Substitutions in a minibinder against Entamoeba ferredoxin-2

The target is the putative ferredoxin-2 of Entamoeba.

Target sequence: MSKVYHTDGKTITVNTDYCIGCGACVDICPTGVLDIVNKKSTPVNIDNCCKCRECTRVCPVDALTVD

Starting binder sequence: SGKSARDAVADTMELIKEPFKEELKKDPSEEVEDAISELARSIVKIGKEIEKEGKVKNPLKETKKRAIKVIDKLMDKNKGKVKDMLKKSKKKIN

None of these binders has been made or assayed; all structures and outcomes are computed predictions.

1. Q: The starting design is the first incumbent, or best design so far. Its Ser42, on helix 2, has no lasting contact with the target. What does S42D do?
A: Predicted affinity is about the same, so the incumbent stays. Asp42 also makes no stable contact, which probably explains why the added charge matters little. Elsewhere, binder Asp7 loses its salt bridge to target Arg57 at no evident cost.

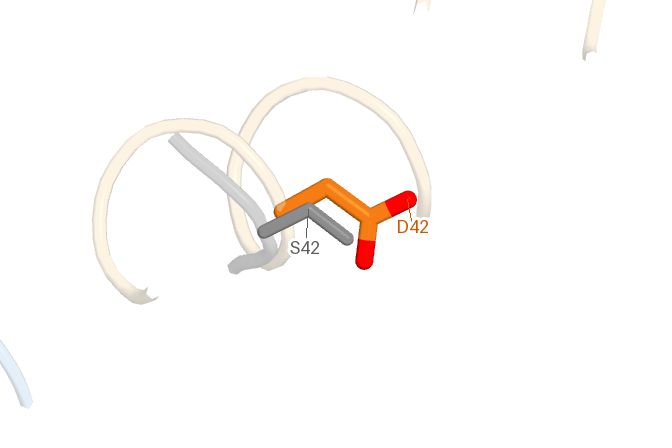
S42D, with the old side chain in gray and the new in orange; target residues, blue in close-ups, are too distant to appear here. These views use one predicted model apiece and draw its polar contacts as dashes; the text follows the consensus of the predictions, so the two can differ.

2. Q: On binder helix 1, Val9 rests against target Ile28, and Lys21 grazes target Asp62. How does V9Y/K21R fare?
A: The calculation has no real preference, and neither substitution is kept. Tyr9 reaches target Val58 as well as Ile28, and Arg21 forms a salt bridge with Asp62. The contacts do not explain why these additions bring no gain.

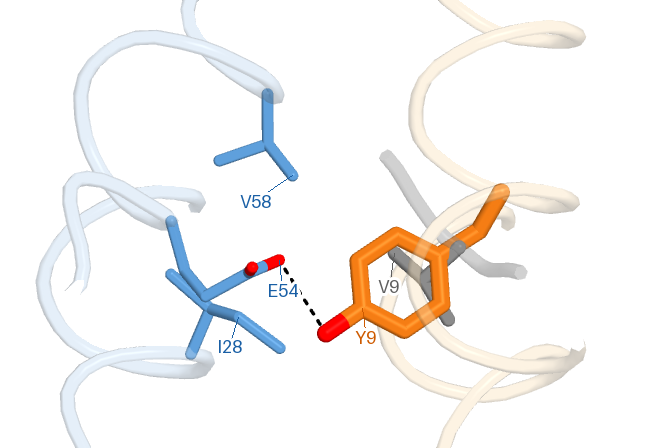
V9Y beside target Ile28, Glu54 and Val58.

3. Q: Binder Glu14, on helix 1, brushes target Arg57, while Arg41, on helix 2, lies against target Cys22 and pairs with Asp27. What follows from E14R/R41G?
A: The mutant ties with the incumbent in silico and is set aside. Neither new residue holds a target contact, and binder Asp11 loses its salt bridge to Arg57. The charge pair at position 41 appears dispensable.

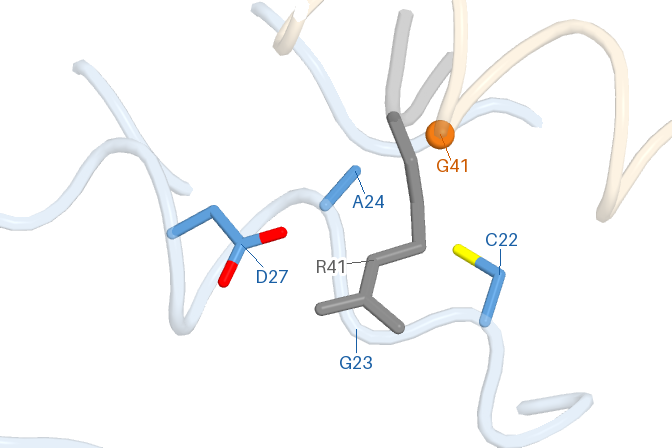
R41G near target Cys22, Gly23, Ala24 and Asp27.

4. Q: Neither Lys26 on binder helix 1 nor Pro28 in the following loop engages the target consistently. What is expected of K26E/P28R?
A: Expected binding hardly changes, and the incumbent stands. Glu26 stays out of the interface, while Arg28 lies against target Tyr18 and hydrogen-bonds to its backbone. Losses elsewhere may offset this: binder Leu24 leaves target Val61, and binder Ser37 leaves target Cys22.

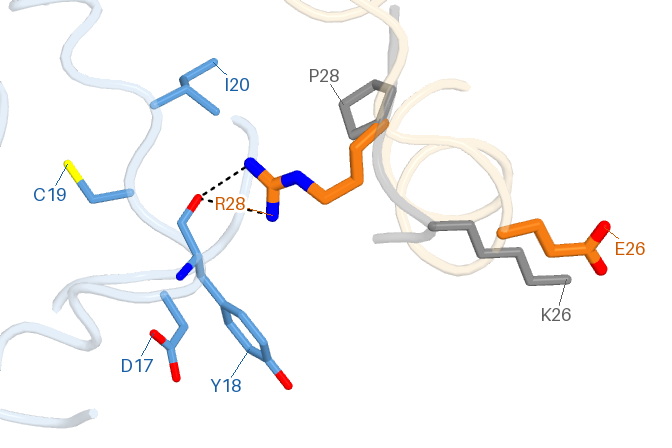
K26E/P28R with target Asp17, Tyr18, Cys19 and Ile20.

5. Q: Binder Lys17, on helix 1, hydrogen-bonds to the backbone of target Cys59, touches Pro60 and forms a salt bridge with Asp62. How does K17N compare?
A: It is neither favored nor disfavored by the calculation, so lysine stays. Asn17 loses the salt bridge but keeps Pro60 and hydrogen-bonds to the backbone of target Val58 and Cys59. An amide that can bond to this stretch of backbone seems an adequate stand-in.

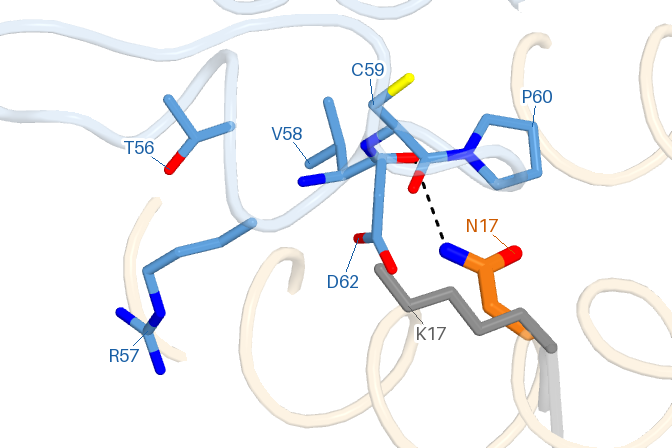
K17N beside target Thr56 through Pro60, and Asp62.

6. Q: R41H replaces the helix 2 arginine that meets target Cys22 and pairs with Asp27. What is the effect?
A: Predicted affinity decreases, and the mutant is dropped. His41 hydrogen-bonds to Asp27 and the Cys22 backbone, while binder Arg6 loses contact with target Glu54. The missing salt bridge is an unlikely explanation, since the Gly41 mutant lacks it too. Perhaps a rigid polar ring sits poorly here, its hydrogen bonds failing to repay the loss of surrounding water.

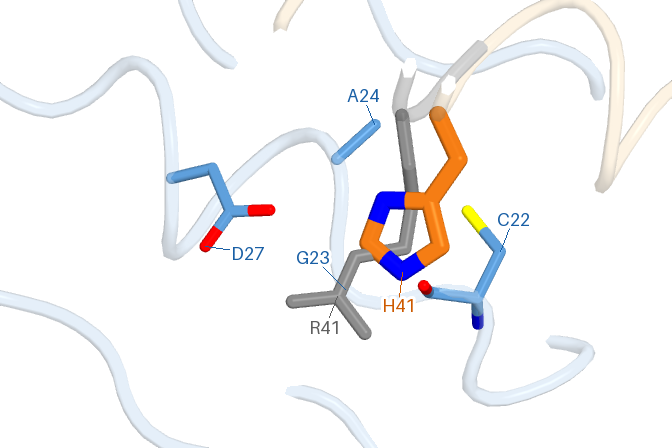
R41H with target Cys22, Gly23, Ala24 and Asp27.

7. Q: Binder Lys79 sits in a loop and has no persistent target contact. What does K79S change?
A: In silico, very little, and it is not adopted. Ser79 likewise finds no partner, so this position probably contributes little to the interface.

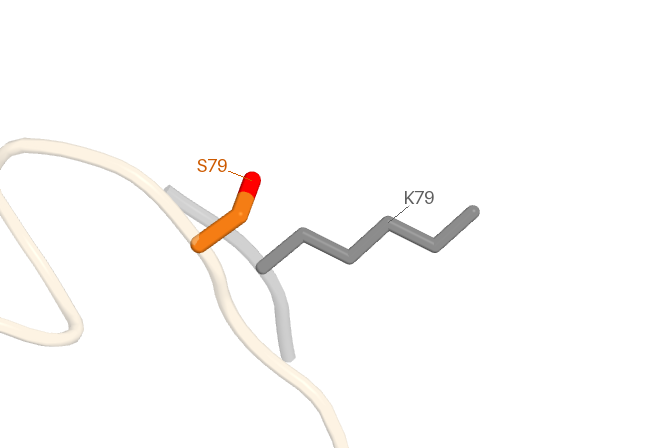
K79S, with no target residue near enough to show.

8. Q: Ala40 on binder helix 2 only skims target Ala24. How does A40F perform?
A: Predicted affinity holds level, and alanine remains. The phenyl ring settles against target Val58 and Pro60, a reasonable nonpolar match. Binder Asp11, however, loses its salt bridge to target Arg57, which may cancel the benefit.

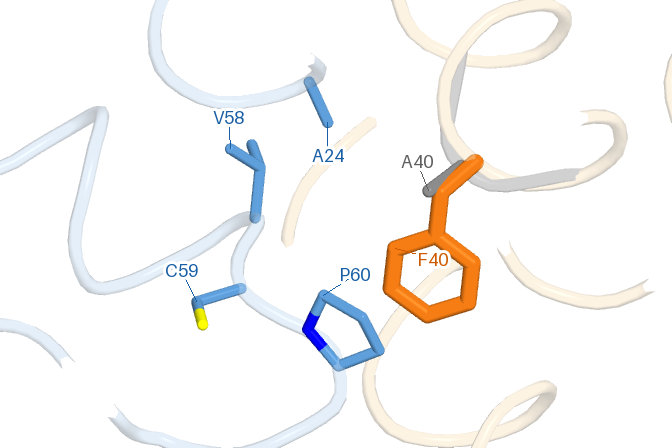
A40F among target Ala24, Val58, Cys59 and Pro60.

9. Q: On binder helix 2, Glu33 leans on target Ile20, and Val44 on target Ala24, Asp27 and Ile28. What happens with E33G/V44A?
A: This mutant is expected to be a weaker binder and is discarded. Gly33 scarcely reaches Ile20, Ala44 loses Ile28, and binder Lys48 no longer bonds to the Asp27 backbone. Reduced packing is a plausible cause, and glycine can also destabilize a helix, but the two substitutions cannot be judged separately.

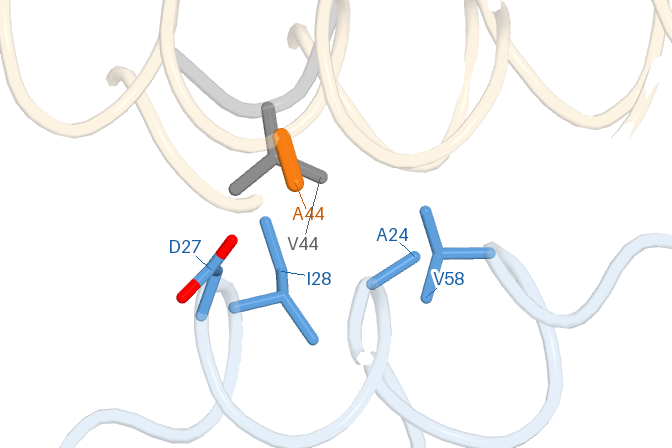
V44A facing target Ala24, Asp27, Ile28 and Val58.

10. Q: Ser37 and Arg41 on binder helix 2 both touch target Cys22, and Arg41 also pairs with Asp27. Where does S37A/R41K land?
A: It roughly matches the incumbent in silico and does not replace it. Ala37 just brushes target Ile20 and Cys22, while Lys41 keeps Cys22 without a salt bridge. Again, pairing with Asp27 looks optional.

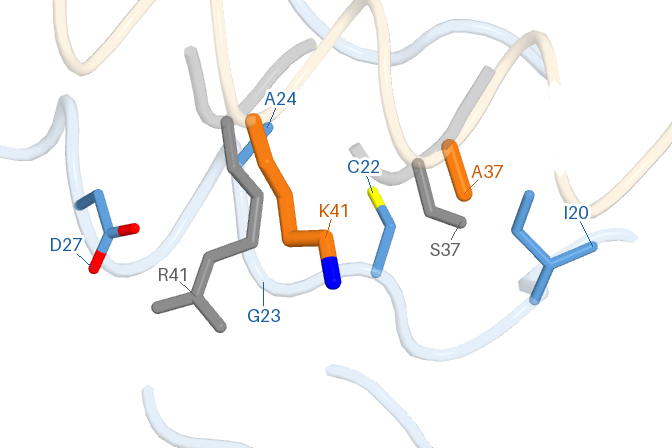
S37A/R41K near target Ile20, Cys22, Gly23, Ala24 and Asp27.

11. Q: Ala10 on binder helix 1 sits against target Arg57. What comes of A10L?
A: Predicted affinity increases, and this mutant becomes the incumbent. Leu10 spans target Glu54, Arg57 and Val58, probably filling space between the valine and the aliphatic stems of the charged residues. Nearby charges also look better arranged: binder Arg6 gains a salt bridge to Glu54, and binder Asp7 no longer sits close to that like charge.

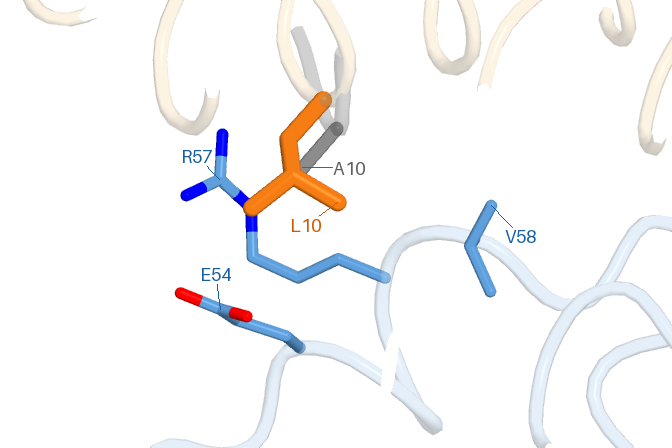
A10L with target Glu54, Arg57 and Val58.

12. Q: In the Leu10 incumbent, Val9 on helix 1 grazes target Ile28, and Glu33 on helix 2 rests on target Ile20. How does V9Y/E33D compare?
A: It underperforms in silico and is not kept. Tyr9 contacts Ile28 and Asp33 still meets Ile20, so the contacts offer no clear cause. Because Tyr9 is tolerated in mutant 2, suspicion falls on aspartate, which is shorter and less suited to helices than glutamate, though no mutant isolates it.

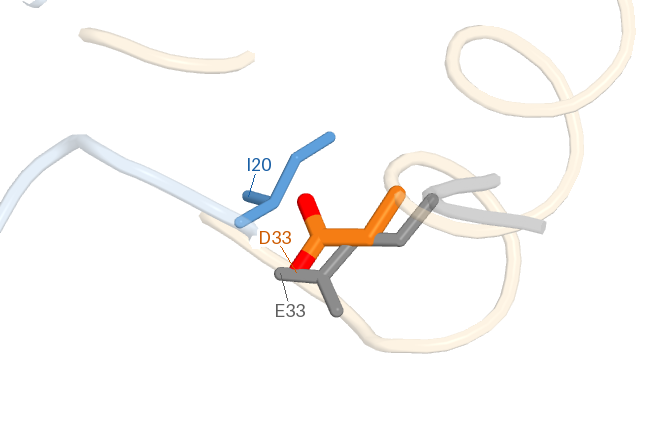
E33D next to target Ile20.

13. Q: Binder Ser37, on helix 2, still touches target Cys22. What does S37A do alone?
A: Computed affinity is essentially unchanged, and serine is retained. Ala37 makes only glancing contact with target Ile20 and Cys22. Binder Ala40 picks up target Pro60, while binder Arg41 loses its salt bridge to Asp27. As in mutant 10, the serine hydroxyl seems unnecessary.

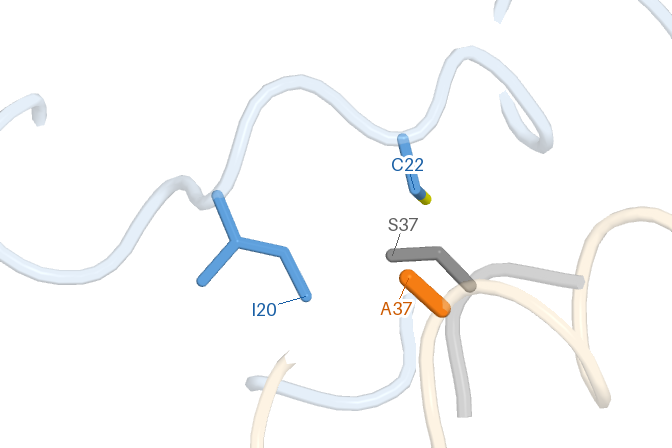
S37A beside target Ile20 and Cys22.

14. Q: Arg6 on binder helix 1 hydrogen-bonds to the backbone of target Ile28 and forms a salt bridge with Glu54. What is the result of R6F?
A: The calculation rates the two designs alike, so arginine stays. Phe6 lies against the same residues, Ile28 and Glu54. Nonpolar packing apparently makes up for the lost polar bonds.

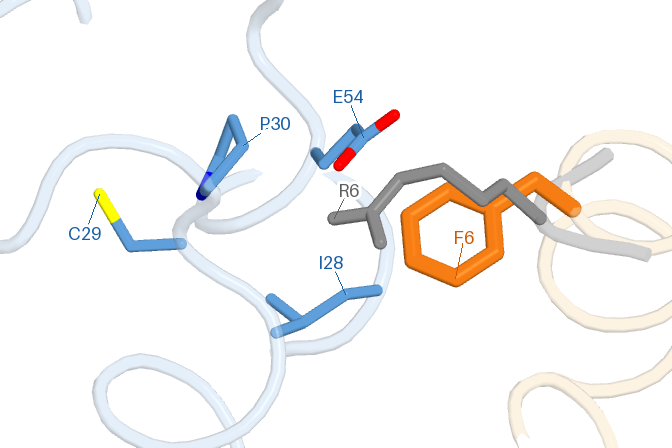
R6F near target Ile28, Cys29, Pro30 and Glu54.

15. Q: Binder loop residue Pro28 has no regular partner on the target. How does P28R fare by itself in the Leu10 incumbent?
A: It is favored by the calculation, and the incumbent now carries A10L/P28R. Arg28 hydrogen-bonds to the backbone of target Asp17, plausibly anchoring the loop. Binder Glu14, Lys17 and Phe20 gain packing against target Arg57, Asp62 and Pro60, respectively, although binder Val44 leaves target Ile28. The contrast with mutant 4 could reflect either the presence of Leu10 or the absence of Glu26.

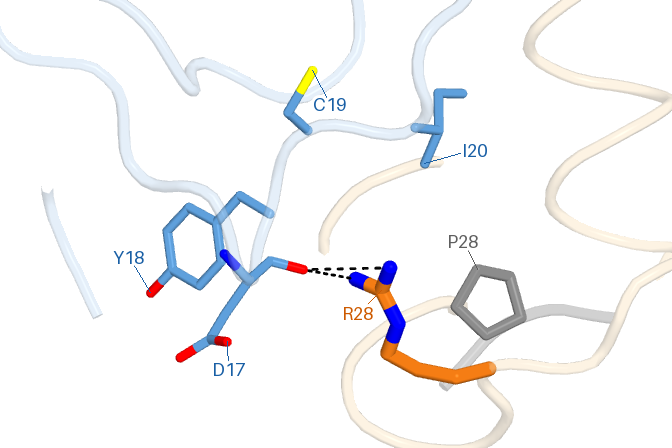
P28R with target Asp17, Tyr18, Cys19 and Ile20.

16. Q: R28L exchanges the binder loop arginine that bonds to the backbone of target Asp17. What is predicted?
A: A weaker binder is expected, so Arg28 stays. Leucine's side chain cannot donate a hydrogen bond and only skims target Ile20. Binder Phe20 and Lys21 also lose hold of target Pro60 and Val61, suggesting that the loop contact helps seat helix 1.

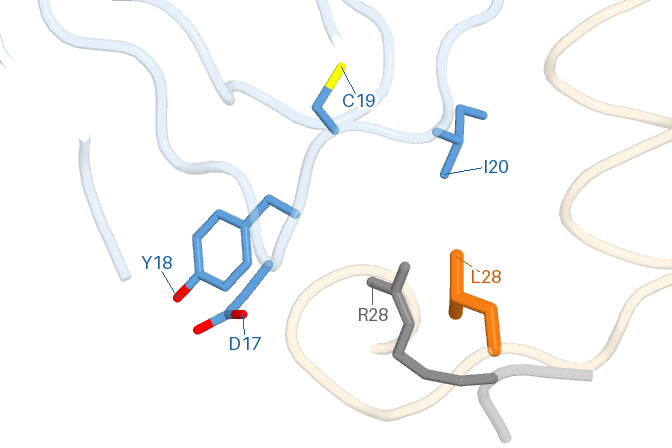
R28L with target Asp17, Tyr18, Cys19 and Ile20.

17. Q: Binder Lys17 now hydrogen-bonds to the backbone of target Thr56, Arg57 and Cys59, touches Pro60 and pairs with Asp62; binder Arg28 bonds to target Asp17. What does K17V/R28A do?
A: The mutant is disfavored by the calculation and dropped. Val17 keeps only Pro60, Ala28 has no stable contact, and binder Met13 and Phe20 come away from Pro60. Removing hydrogen-bond donors at both sites is the likely cause, with each substitution's share unknown.

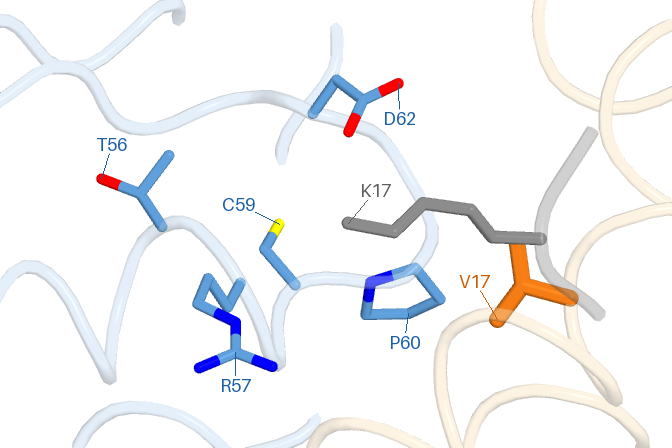
K17V beside target Thr56, Arg57, Cys59, Pro60 and Asp62.

18. Q: Phe20 on binder helix 1 rests on target Pro60, and Arg41 on helix 2 on target Cys22. How does F20L/R41L perform?
A: It outperforms the incumbent in silico, and both substitutions are carried forward. Leu20 hardly reaches Pro60, while Leu41 covers target Gly23 and Ala24, small residues that plausibly suit a nonpolar partner. Binder Leu24 gains target Ile20, and binder Ile36 gains target Val61. The helices may settle more snugly, but neither leucine can be credited alone.

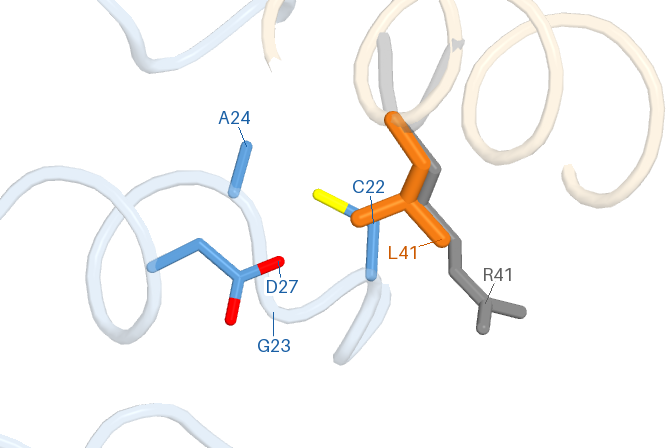
R41L facing target Cys22, Gly23, Ala24 and Asp27.

19. Q: Lys17 on binder helix 1 retains its backbone bonds to target Thr56, Arg57 and Cys59, along with its Pro60 contact and Asp62 salt bridge. What follows from K17Y?
A: Predicted affinity decreases sharply, and the incumbent stands. Tyr17 lies along target Val58, Cys59 and Pro60 and bonds to the Val58 backbone, but lysine's polar contacts are gone. Binder Met13, Glu14 and Lys21 lose packing too. Since the small Asn17 is tolerated without a salt bridge, the bulky ring probably both misses the Cys59 backbone bond and displaces its neighbors.

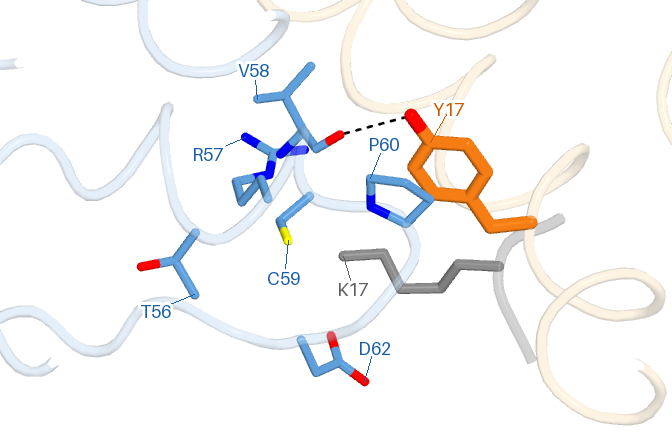
K17Y beside target Thr56 through Pro60, and Asp62.

The best design overall is mutant 18, which carries A10L/F20L/P28R/R41L. It is expected to be a far stronger binder than the starting design, and its interface is predicted with confidence.

Final binder sequence: SGKSARDAVLDTMELIKEPLKEELKKDRSEEVEDAISELALSIVKIGKEIEKEGKVKNPLKETKKRAIKVIDKLMDKNKGKVKDMLKKSKKKIN

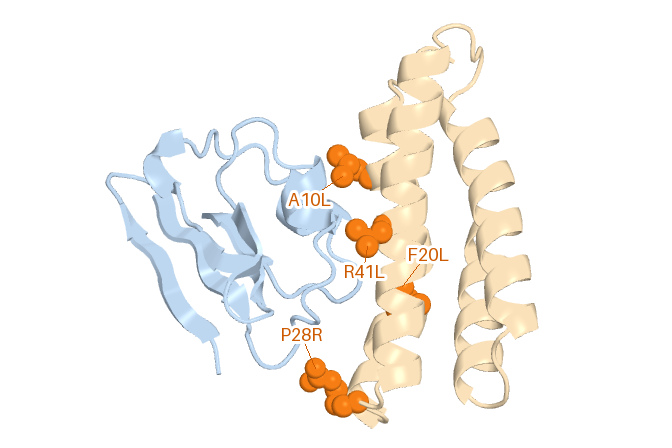
The final complex, with the target in pale blue, the binder in pale orange and the A10L/F20L/P28R/R41L side chains as orange spheres.

On binder helix 1, the predictions favor a larger nonpolar side chain at position 10, where leucine meets target Ile28, Glu54, Arg57 and Val58. At position 17 they favor a slim hydrogen-bond donor that reaches the target backbone around Cys59: lysine, or asparagine in the starting design. Binder Met13 covers target Val58 and Pro60. Salt bridges surround these contacts, joining binder Arg6 to target Glu54, binder Asp11 and Glu14 to target Arg57, and binder Lys17 and Lys21 to target Asp62, though several appear individually replaceable.

In the binder loop, the calculation prefers arginine at position 28, long enough to bond to the backbone of target Asp17. Elsewhere it favors mostly nonpolar packing: binder Leu24, Ile36 and Ala40 over the patch formed by target Ile20, Pro60 and Val61, and binder Leu41 and Val44 around target Ala24, with Leu41 supported only in combination with Leu20.

The predictions argue most strongly against tyrosine at binder position 17, and also against leucine at 28 and histidine at 41. Valine at 17, alanine at 28 and shorter side chains at 33 or 44 are suspect, though seen only in double mutants. Substitutions away from the interface bring no predicted gain, and added aromatic packing at positions 6, 9 or 40 is not enough to produce one.